Refining a minibinder against phosphinothricin N-acetyltransferase

The target is phosphinothricin N-acetyltransferase, with this sequence: MTKIRPSTESDISAVTAIYAHHVLTGTGTFETTPPSESDMQGRRADVLSKGLPYLVAEVDGGVIGFAYCNWFKPRPAYRFSAEDSIYLAPNAHGKGLGKLLLIELMSQAERCGVRKLIAVIGDSANAGSIGVHTSCGYDKVGVISACGWKFDRWLDIVLMEKTIGAGSSTPPVDPVA

The starting design is a 63-residue minibinder: MSEEEEEELDEWYRELIKRIRKMIKKYSGSGSSSKKTRRRYLELLKIVLKAYEKFRRRRRRRR

Folding the sequences together gives this model.
Amino acid sequence: MTKIRPSTESDISAVTAIYAHHVLTGTGTFETTPPSESDMQGRRADVLSKGLPYLVAEVDGGVIGFAYCNWFKPRPAYRFSAEDSIYLAPNAHGKGLGKLLLIELMSQAERCGVRKLIAVIGDSANAGSIGVHTSCGYDKVGVISACGWKFDRWLDIVLMEKTIGAGSSTPPVDPVA
Amino acid sequence: MSEEEEEELDEWYRELIKRIRKMIKKYSGSGSSSKKTRRRYLELLKIVLKAYEKFRRRRRRRR
């Protein structure tokens, strides 16, 4: 049984393992040393302190993916624009789980008052992540070429965006502190 | 999860553990930066093994 749900503290060991895999083997993050479990707990707490979603994908009781969003930049003018992040264990890639995670993330972000979601996808060859975001209605904004260095090569990022909720048609409402 | 999917996830954990053990071995030198990096990977290995054991227990219970 597949379930997309809010994370709990007990999920973070699995989240840490999944993220470490992507740090060590892939370009979907430009981090090069896997964060500790304590680091990952702190990152989750930061997202939740802003009232933003931090979700896990659970299949038959096991966490095999996670997704969250956070302010695009740590400046107050960006508090209604969030960058999404999605990571899966390799056996879940291409099985629709990434789309399920992103759909629920978009829904919860909208309820939190987010008006724009932004994807910063490394590398430009990452057809899986680009495809998932495209399938959820994101539009490609552009490519910043050769801005990251990992695995002894230069990497691009692909920028994608999705307007959610009322978008820019109305002023935003500050989330309750 | 299908039996095939469970075997894929088991394999994924085993490969991740193997990769982390290689990093620990890589940073086995006597330099202080190697020692700090090795300790971080040792801590990471412990967390990944904990997650893997939870997965194996769930898999056994379904048999």
């Amino acid at each position: 049984m597949t379930k997309i749900r809010p994370s709990t503290e007990s999920d973070i060991s699995a989240v840490t393992a999944i993220y470490a895999h992507h740090v060590l083997t892939g370009t979907g993050t430009f981090e090069t040393t896997p964060p500790s479990e304590s680091d990952m707990q702190g990152r989750r707490a930061d997202v939740l302190s802003k009232g933003l979603p931090y979700l896990v994908a659970e299949v038959d009781g096991g966490v095999i993916g996670f997704a969250y969003c956070n302010w695009f930049k740590p400046r107050p003018a960006y508090r209604f624009s969030a960058e999404d992040s999605i990571y899966l264990a390799p056996n879940a890639h291409g099985k629709g789980l990434g789309k399920l995670l992103l759909i629920e993330l978009m829904s919860q972000a909208e309820r939190c008052g987010v008006r724009k979601l932004i994807a910063v996808i490394g590398d430009s060859a990452n057809a899986g992540s680009i495809g998932v975001h495209t399938s959820c209605g994101y539009d490609k904004v552009g490519v910043i070429s050769a801005c990251g260095w990992k695995f002894d090569r230069w990497l691009d990022i692909v920028l994608m965006e999705k307007t959610i909720g009322a978008g820019s048609s109305t002023p935003p409402v500050d989330p309750v502190a | 999860m299908s039996e095939e999917e469970e075997e894929e996830l088991d394999e994924w954990y085993r490969e991740l553990i193997k990769r982390i053990r290689k990093m620990i071995k890589k940073y086995s030198g006597s330099g202080s930066s190697s020692k700090k990096t090795r300790r971080r990977y040792l801590e990471l290995l412990k967390i990944v093994l904990k997650a893997y054991e939870k997965f194996r227990r769930r898999r056994r219970r379904r048999r």

All structures here are computed rather than measured, as is each verdict on whether a change strengthens, weakens or maintains binding.

The binder lays two helices against the target. On the first, Trp12 nestles among the target's Ala17, Ile18, His21, Ala89 and Pro90 and hydrogen-bonds to His21. Binder Leu16 and Arg19 follow the target helix from Ala17 to Thr25, while binder Glu5, Glu8 and Leu9 meet target Asn91.

On the second helix, Tyr41, Leu44, Ile47 and Val48 cover the same target helix from Ser13 to Leu24, along with nearby Pro34 and Glu37. At the binder's ends, Met1, Arg58 and Arg62 reach the target's turn around Asp60. Each variant is made from, and compared with, the best design so far, called the parent.

1. Arg19Met replaces a first-helix arginine that lies against target Leu24 and Thr25. The variant ranks far worse, and the calculation cannot place it reliably on the target. Methionine keeps a long, flexible chain and drops the charge, but without a dependable structure the cause is unclear.

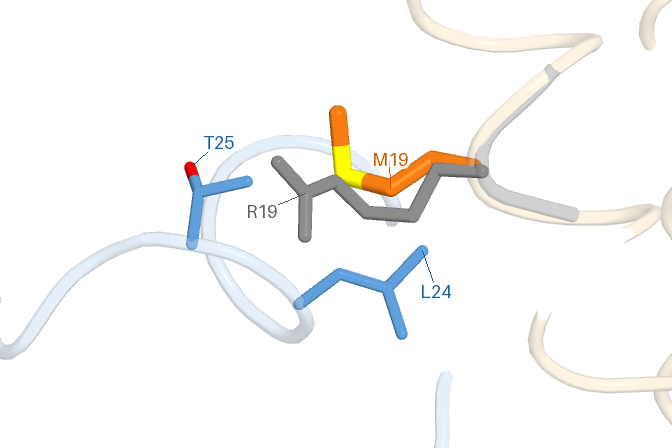
Arg19Met beside target Leu24 and Thr25, with the old side chain in gray, the new one in orange and target residues in blue. These views use one predicted model apiece and draw its polar contacts as dashes; a bond that most other predictions lack is treated as absent in the text.

2. Val48Phe puts an aromatic ring on the second helix, where valine rests on target Ala17. The calculation strongly disfavors it and finds no convincing binding mode. Helices can approach closely over an alanine, so there is probably too little room for the ring.

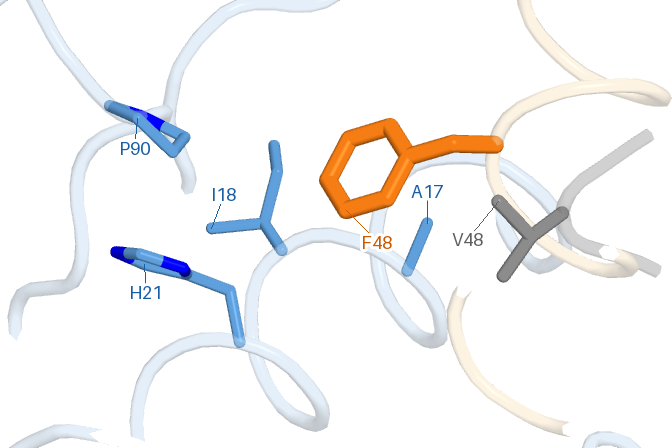
Val48Phe with target Ala17, Ile18, His21 and Pro90.

3. Ile47Val trims one carbon from a second-helix residue that touches target Ser13, Thr16 and Glu37. The modelled interaction gets much stronger, and this variant becomes the parent. Valine keeps the same neighbors, while binder Lys50 gains a salt bridge to target Glu37 and binder Glu8 loses contact with target Asn91. The shorter side chain may let the helix settle more comfortably.

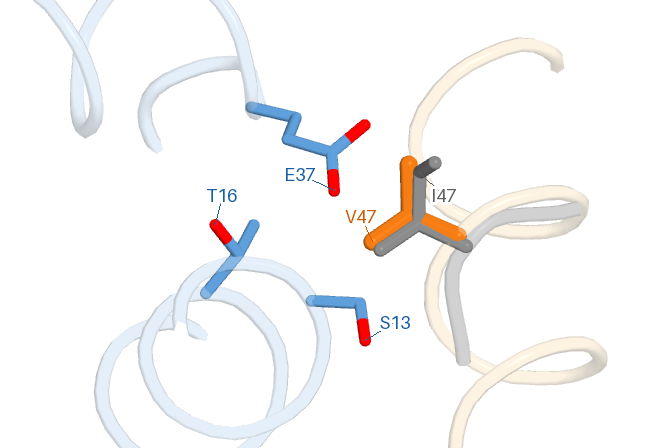
Ile47Val among target Ser13, Thr16 and Glu37.

4. Arg40Ser and Val48Leu alter the second helix, where the arginine leans on target Thr33 and the valine on target Ala17. Together they are predicted to be very damaging, and no reliable complex emerges. Leucine may crowd Ala17, or serine may fall short of the target loop; the effects cannot be separated.

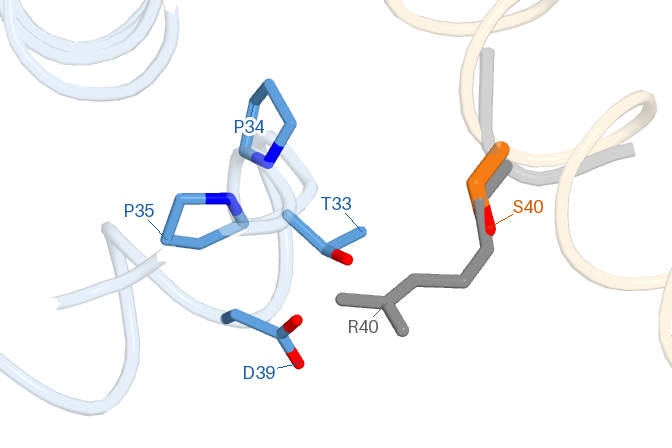
Arg40Ser near target Thr33, Pro34, Pro35 and Asp39.

5. Arg19His changes the residue beside target Leu24 and Thr25, and Val47Leu the one against target Ser13, Thr16 and Glu37. This variant ranks far below the parent, and its position on the target is uncertain. A preference for a compact residue at binder position 47 would fit both this result and valine's advantage over isoleucine, though the histidine could also be responsible.

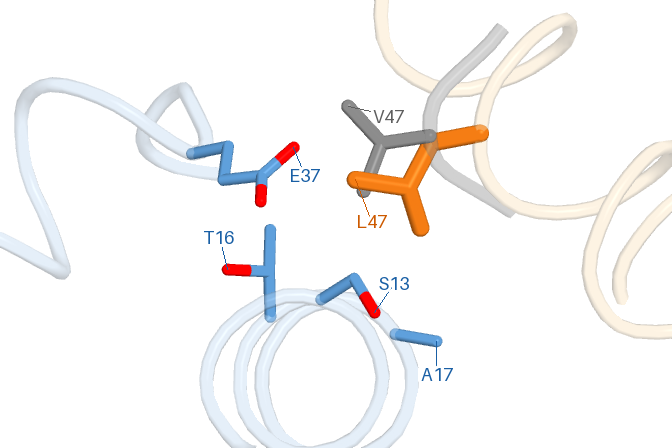
Val47Leu with target Ser13, Thr16, Ala17 and Glu37.

6. Leu16Phe enlarges a first-helix residue lying over target Ala17 and His21, while Lys50Leu replaces the salt-bridge partner of target Glu37. The modelled interaction becomes far weaker, leaving no trustworthy contacts to inspect. Crowding by the ring and loss of the charge pair are both plausible causes.

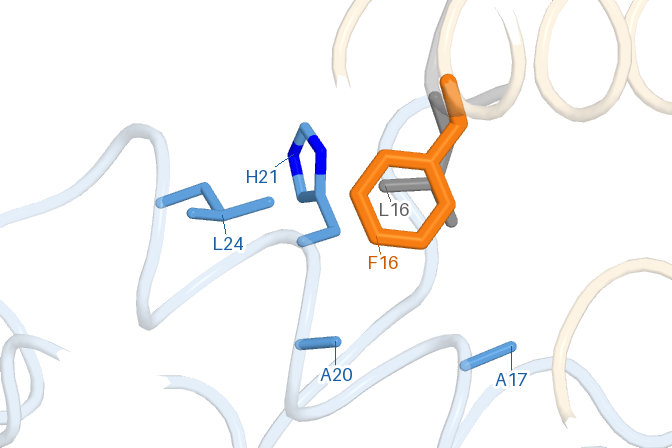
Leu16Phe with target Ala17, Ala20, His21 and Leu24.

7. Val48Ala shrinks the side chain that meets target Ala17. The change is predicted to be very harmful, and the binder has no well-defined placement. Alanine suits helices, so lost packing is a likelier cause than a disrupted helix. Since phenylalanine also fares badly, this site seems to need something close to valine's size.

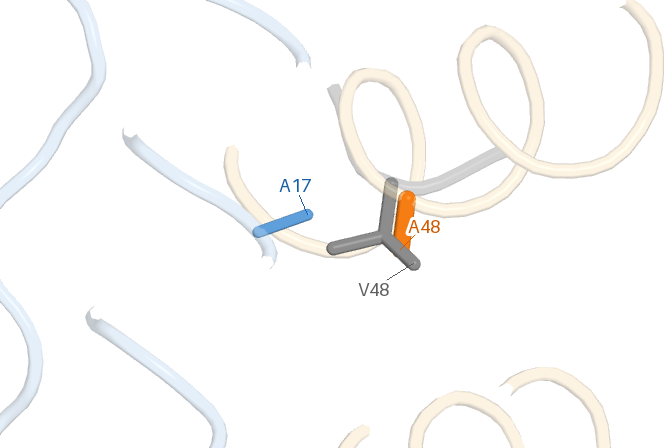
Val48Ala opposite target Ala17.

8. Lys50Leu now comes with Arg58Asn. In the parent, the lysine pairs with target Glu37, and the arginine, late in the second helix, lies across target Gly61 and Gly62. The combination is heavily disfavored and yields no dependable structure. Both changes remove long, positive side chains near acidic parts of the target, which may matter, but neither is tested alone.

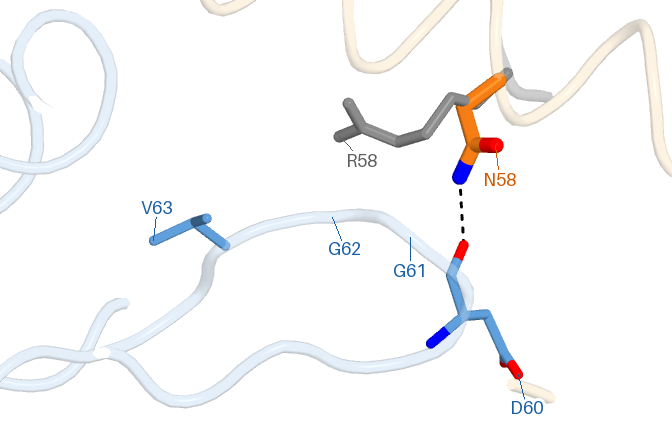
Arg58Asn beside target Asp60, Gly61, Gly62 and Val63.

9. Arg19Gly removes the side chain touching target Leu24 and Thr25, and Leu44Ile reshapes the one between target Ala20 and Pro34. The variant ranks much worse, with no clear docking arrangement. Glycine tends to loosen helices, and isoleucine branches closer to the backbone than leucine, so either could spoil the fit.

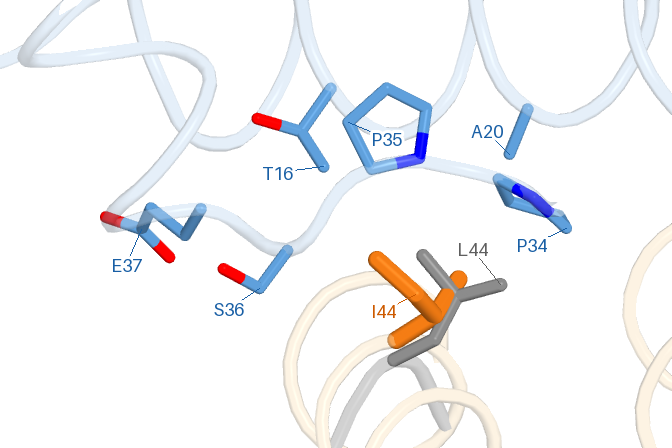
Leu44Ile with target Thr16, Ala20, Pro34 and Glu37.

10. Met23Gln changes a first-helix residue that only grazes target Leu24, and Arg40Lys changes the arginine against target Thr33. The pair is predicted to be harmful. Glutamine still just brushes Leu24, and lysine hardly reaches Thr33, although binder Glu5 and Leu9 gain contacts with target Asn91. The looser fit at Thr33 may contribute, but so may the more polar residue at binder position 23.

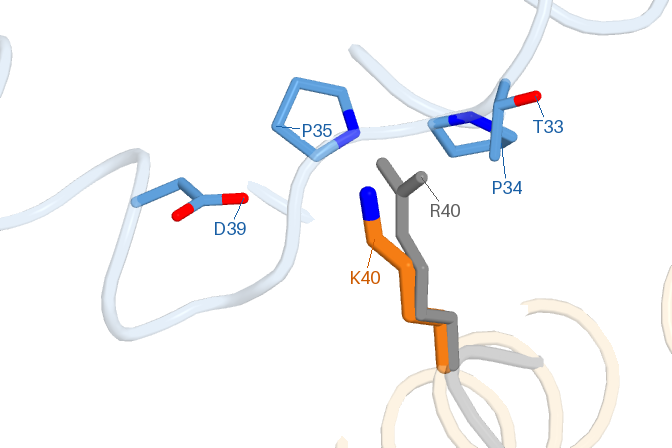
Arg40Lys near target Thr33, Pro34, Pro35 and Asp39.

11. Arg62Lys exchanges one positive residue for another near the binder's C-terminus, where arginine rests against target Asp60. The change is predicted to be harmless but brings no gain, so the parent stays. Lysine forms a salt bridge with Asp60. Such a pair may be worth little at a helix end, where water competes for both charges.

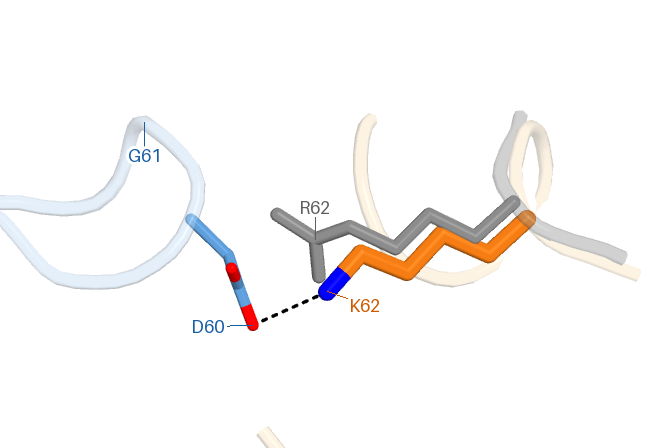
Arg62Lys beside target Asp60 and Gly61.

12. Glu8Ala and Trp12Phe both fall on the first helix. The glutamate skims target Ala92; the tryptophan contacts target Ile18, His21 and Ala89, with hydrogen bonds to His21 and the Ala89 backbone. The calculation favors this variant, and both changes are carried forward. Phe12 keeps those neighbors without the hydrogen bonds and adds target Pro90. Binder Ala8 settles on Ala92, and binder Leu9 gains target Gly62 and Ala92. Smaller side chains may allow closer nonpolar packing, though the credit belongs to the pair.

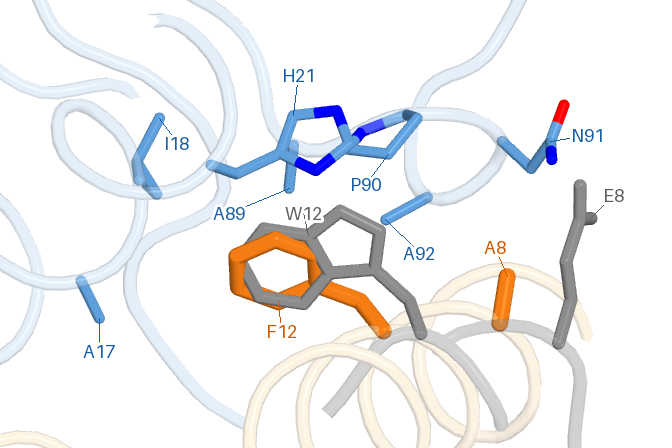
Trp12Phe and Glu8Ala with target Ile18, His21, Ala89, Pro90 and Ala92.

13. Thr37Met and Ala51Val enlarge two second-helix residues. The threonine has no consistent target contact, and the alanine touches target Ser13. The modelled interaction gets stronger, making this the new parent. Met37 reaches target Thr33, and Val51 covers target Ser13 and Ala14. Binder Lys50 trades its salt bridge with target Glu37 for a hydrogen bond to Ser13, while binder Ala8 and Leu9 lose target Ala92 and Gly62, respectively. The added packing along the second helix probably outweighs these losses.

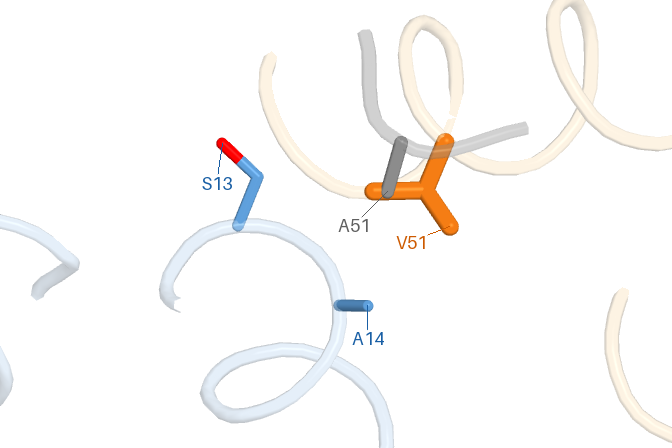
Ala51Val opposite target Ser13 and Ala14.

14. Leu9Met puts an unbranched chain on the first helix, where leucine meets target Ile64. It ranks about level with the parent and is not kept. Methionine touches target Ala89 as well as Ile64, but the cost of ordering a more flexible side chain may cancel the benefit.

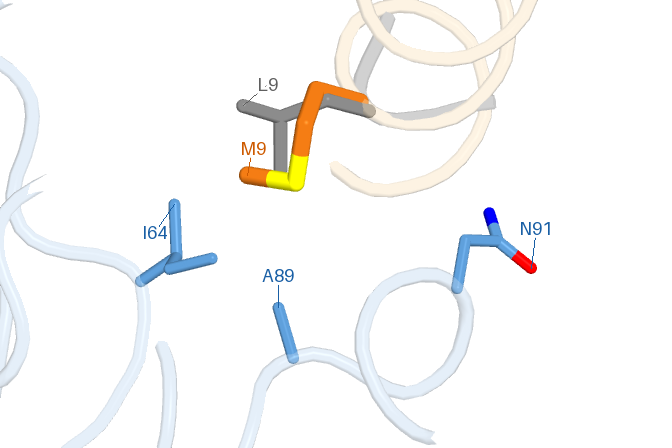
Leu9Met with target Ile64, Ala89 and Asn91.

15. Arg19Ile replaces an arginine that, in the current parent, rests on target Thr25. The change is predicted to be tolerated, with no advantage, and the parent is retained. Isoleucine contacts target Leu24 instead. The charge thus appears dispensable in this design. The contacts do not explain why methionine fares so differently, though that change is made in another parent.

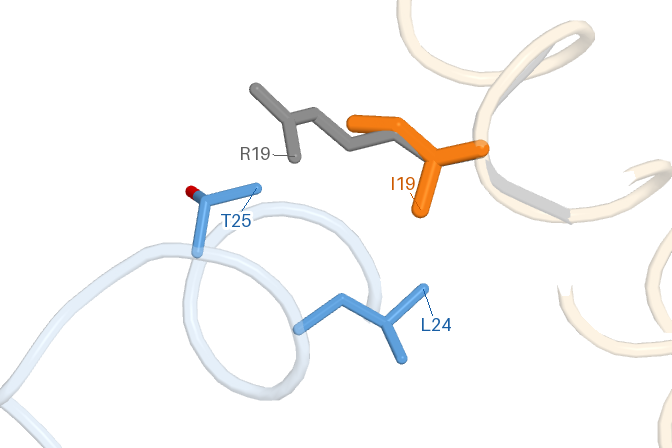
Arg19Ile beside target Leu24 and Thr25.

16. Arg19Ile is next combined with Met23Lys, changing the arginine on target Thr25 and the methionine at the fringe of target Leu24. The modelled interaction is essentially unchanged, and neither change is adopted. Isoleucine again moves onto Leu24, which lysine only brushes. Binder position 23 seems to contribute little here.

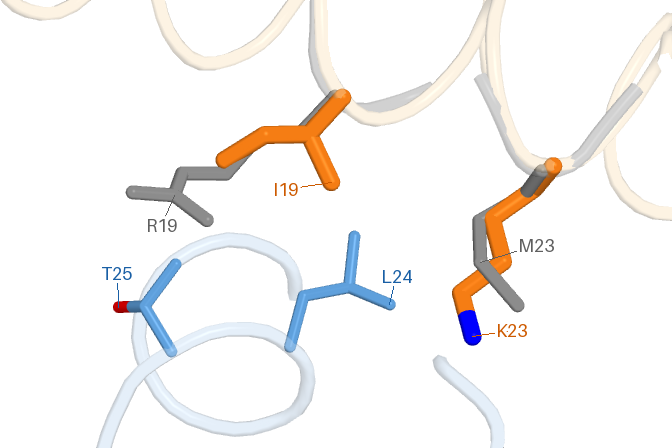
Arg19Ile and Met23Lys beside target Leu24 and Thr25.

17. Phe12Gln replaces the ring surrounded by target Ile18, His21, Ala89 and Pro90, and Arg58Met replaces the arginine on target Gly61. The variant is predicted to be severely damaging and cannot be positioned with confidence. A polar amide is probably a poor substitute for a ring in this largely nonpolar pocket, although losing the arginine may also count.

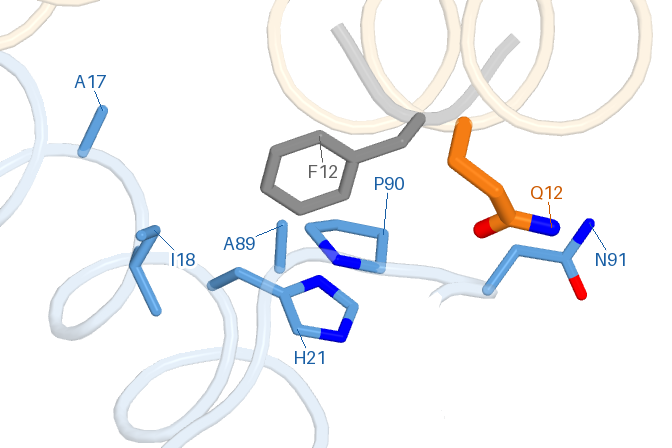
Phe12Gln among target Ala17, Ile18, His21, Ala89 and Pro90.

18. Lys50Arg alters the second-helix lysine that hydrogen-bonds to target Ser13. The calculation has no clear preference, so lysine stays. Arginine forms a salt bridge with target Glu37 instead, apparently exchanging one polar contact for another of similar value.

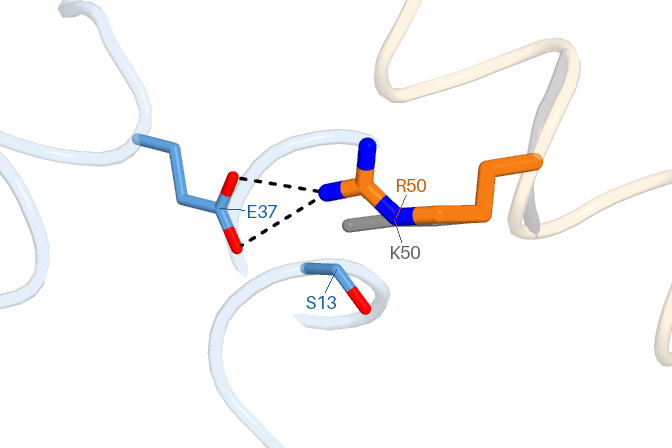
Lys50Arg with target Ser13 and Glu37.

19. Ser33His joins Lys50Arg. The serine, early in the second helix, makes no lasting contact with the target, while the lysine bonds to target Ser13. This variant ranks about the same as the parent and does not replace it. Arginine again pairs with target Glu37, and histidine finds no steady partner, suggesting that binder position 33 lies outside the interface.

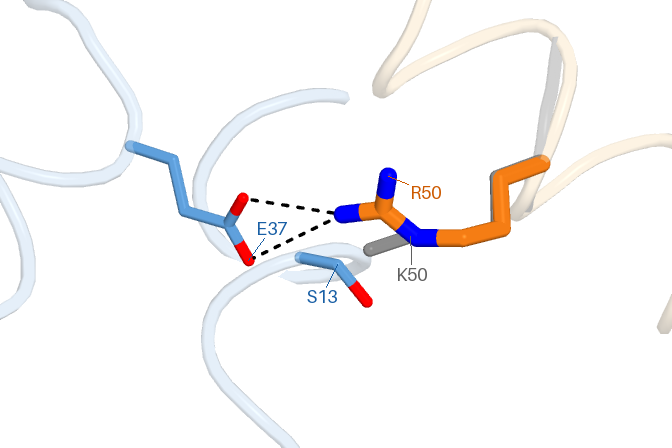
Lys50Arg, from the variant that includes Ser33His, with target Ser13 and Glu37.

The best design overall is variant 13, which carries Glu8Ala, Trp12Phe, Thr37Met, Ile47Val and Ala51Val. It ranks far better than the starting design, and its interface is predicted with confidence.

Its sequence is: MSEEEEEALDEFYRELIKRIRKMIKKYSGSGSSSKKMRRRYLELLKVVLKVYEKFRRRRRRRR

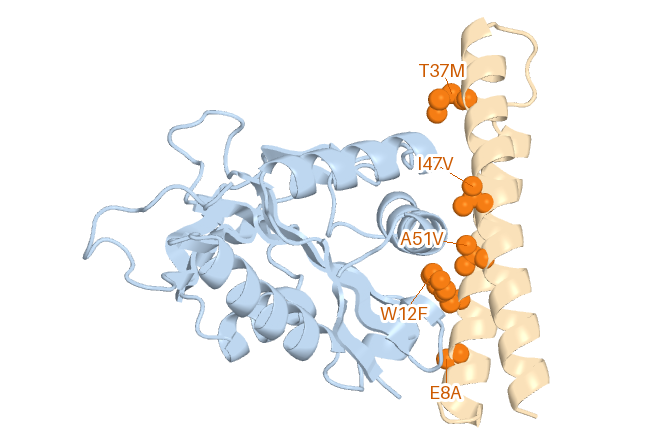
The whole final complex, with the target in pale blue, the binder in pale orange and side chains that differ from the start as orange spheres.

Against this target, the predictions favor a closely fitted nonpolar face over the target helix from Ser13 to Thr25. On the binder's first helix, that means an aromatic ring at position 12, in the pocket of target Ile18, His21, Ala89 and Pro90. Phenylalanine, paired with alanine at binder position 8, serves without tryptophan's hydrogen bonds. Binder Leu16 continues the surface over target Ala17, Ala20 and His21.

On the second helix, the clearest predicted preferences are for valine at position 47, against target Ser13, Thr16 and Glu37, and valine at position 48, over target Ala17. Binder Tyr41 and Leu44 cover target Pro34, and binder Met37 and Val51, favored as a pair, extend the packing to target Thr33 and Ala14.

Around this core, the favored design keeps long, positive side chains: Arg40 pairs with target Asp39, Lys50 bonds to target Ser13, and Arg58 and Arg62 meet the target's turn at Asp60 and Gly61. Lysine and arginine are predicted to serve about equally at binder positions 50 and 62, and the final design tolerates methionine at 9 or isoleucine at 19.

The predictions argue against making binder residue 48 much larger or smaller, against enlarging residue 47 and, at least in the starting design, against methionine at 19. With less certainty, because these changes come in pairs, they also discourage a polar residue at 12, a ring at 16, isoleucine at 44, and removing the positive side chains at 40, 50 and 58.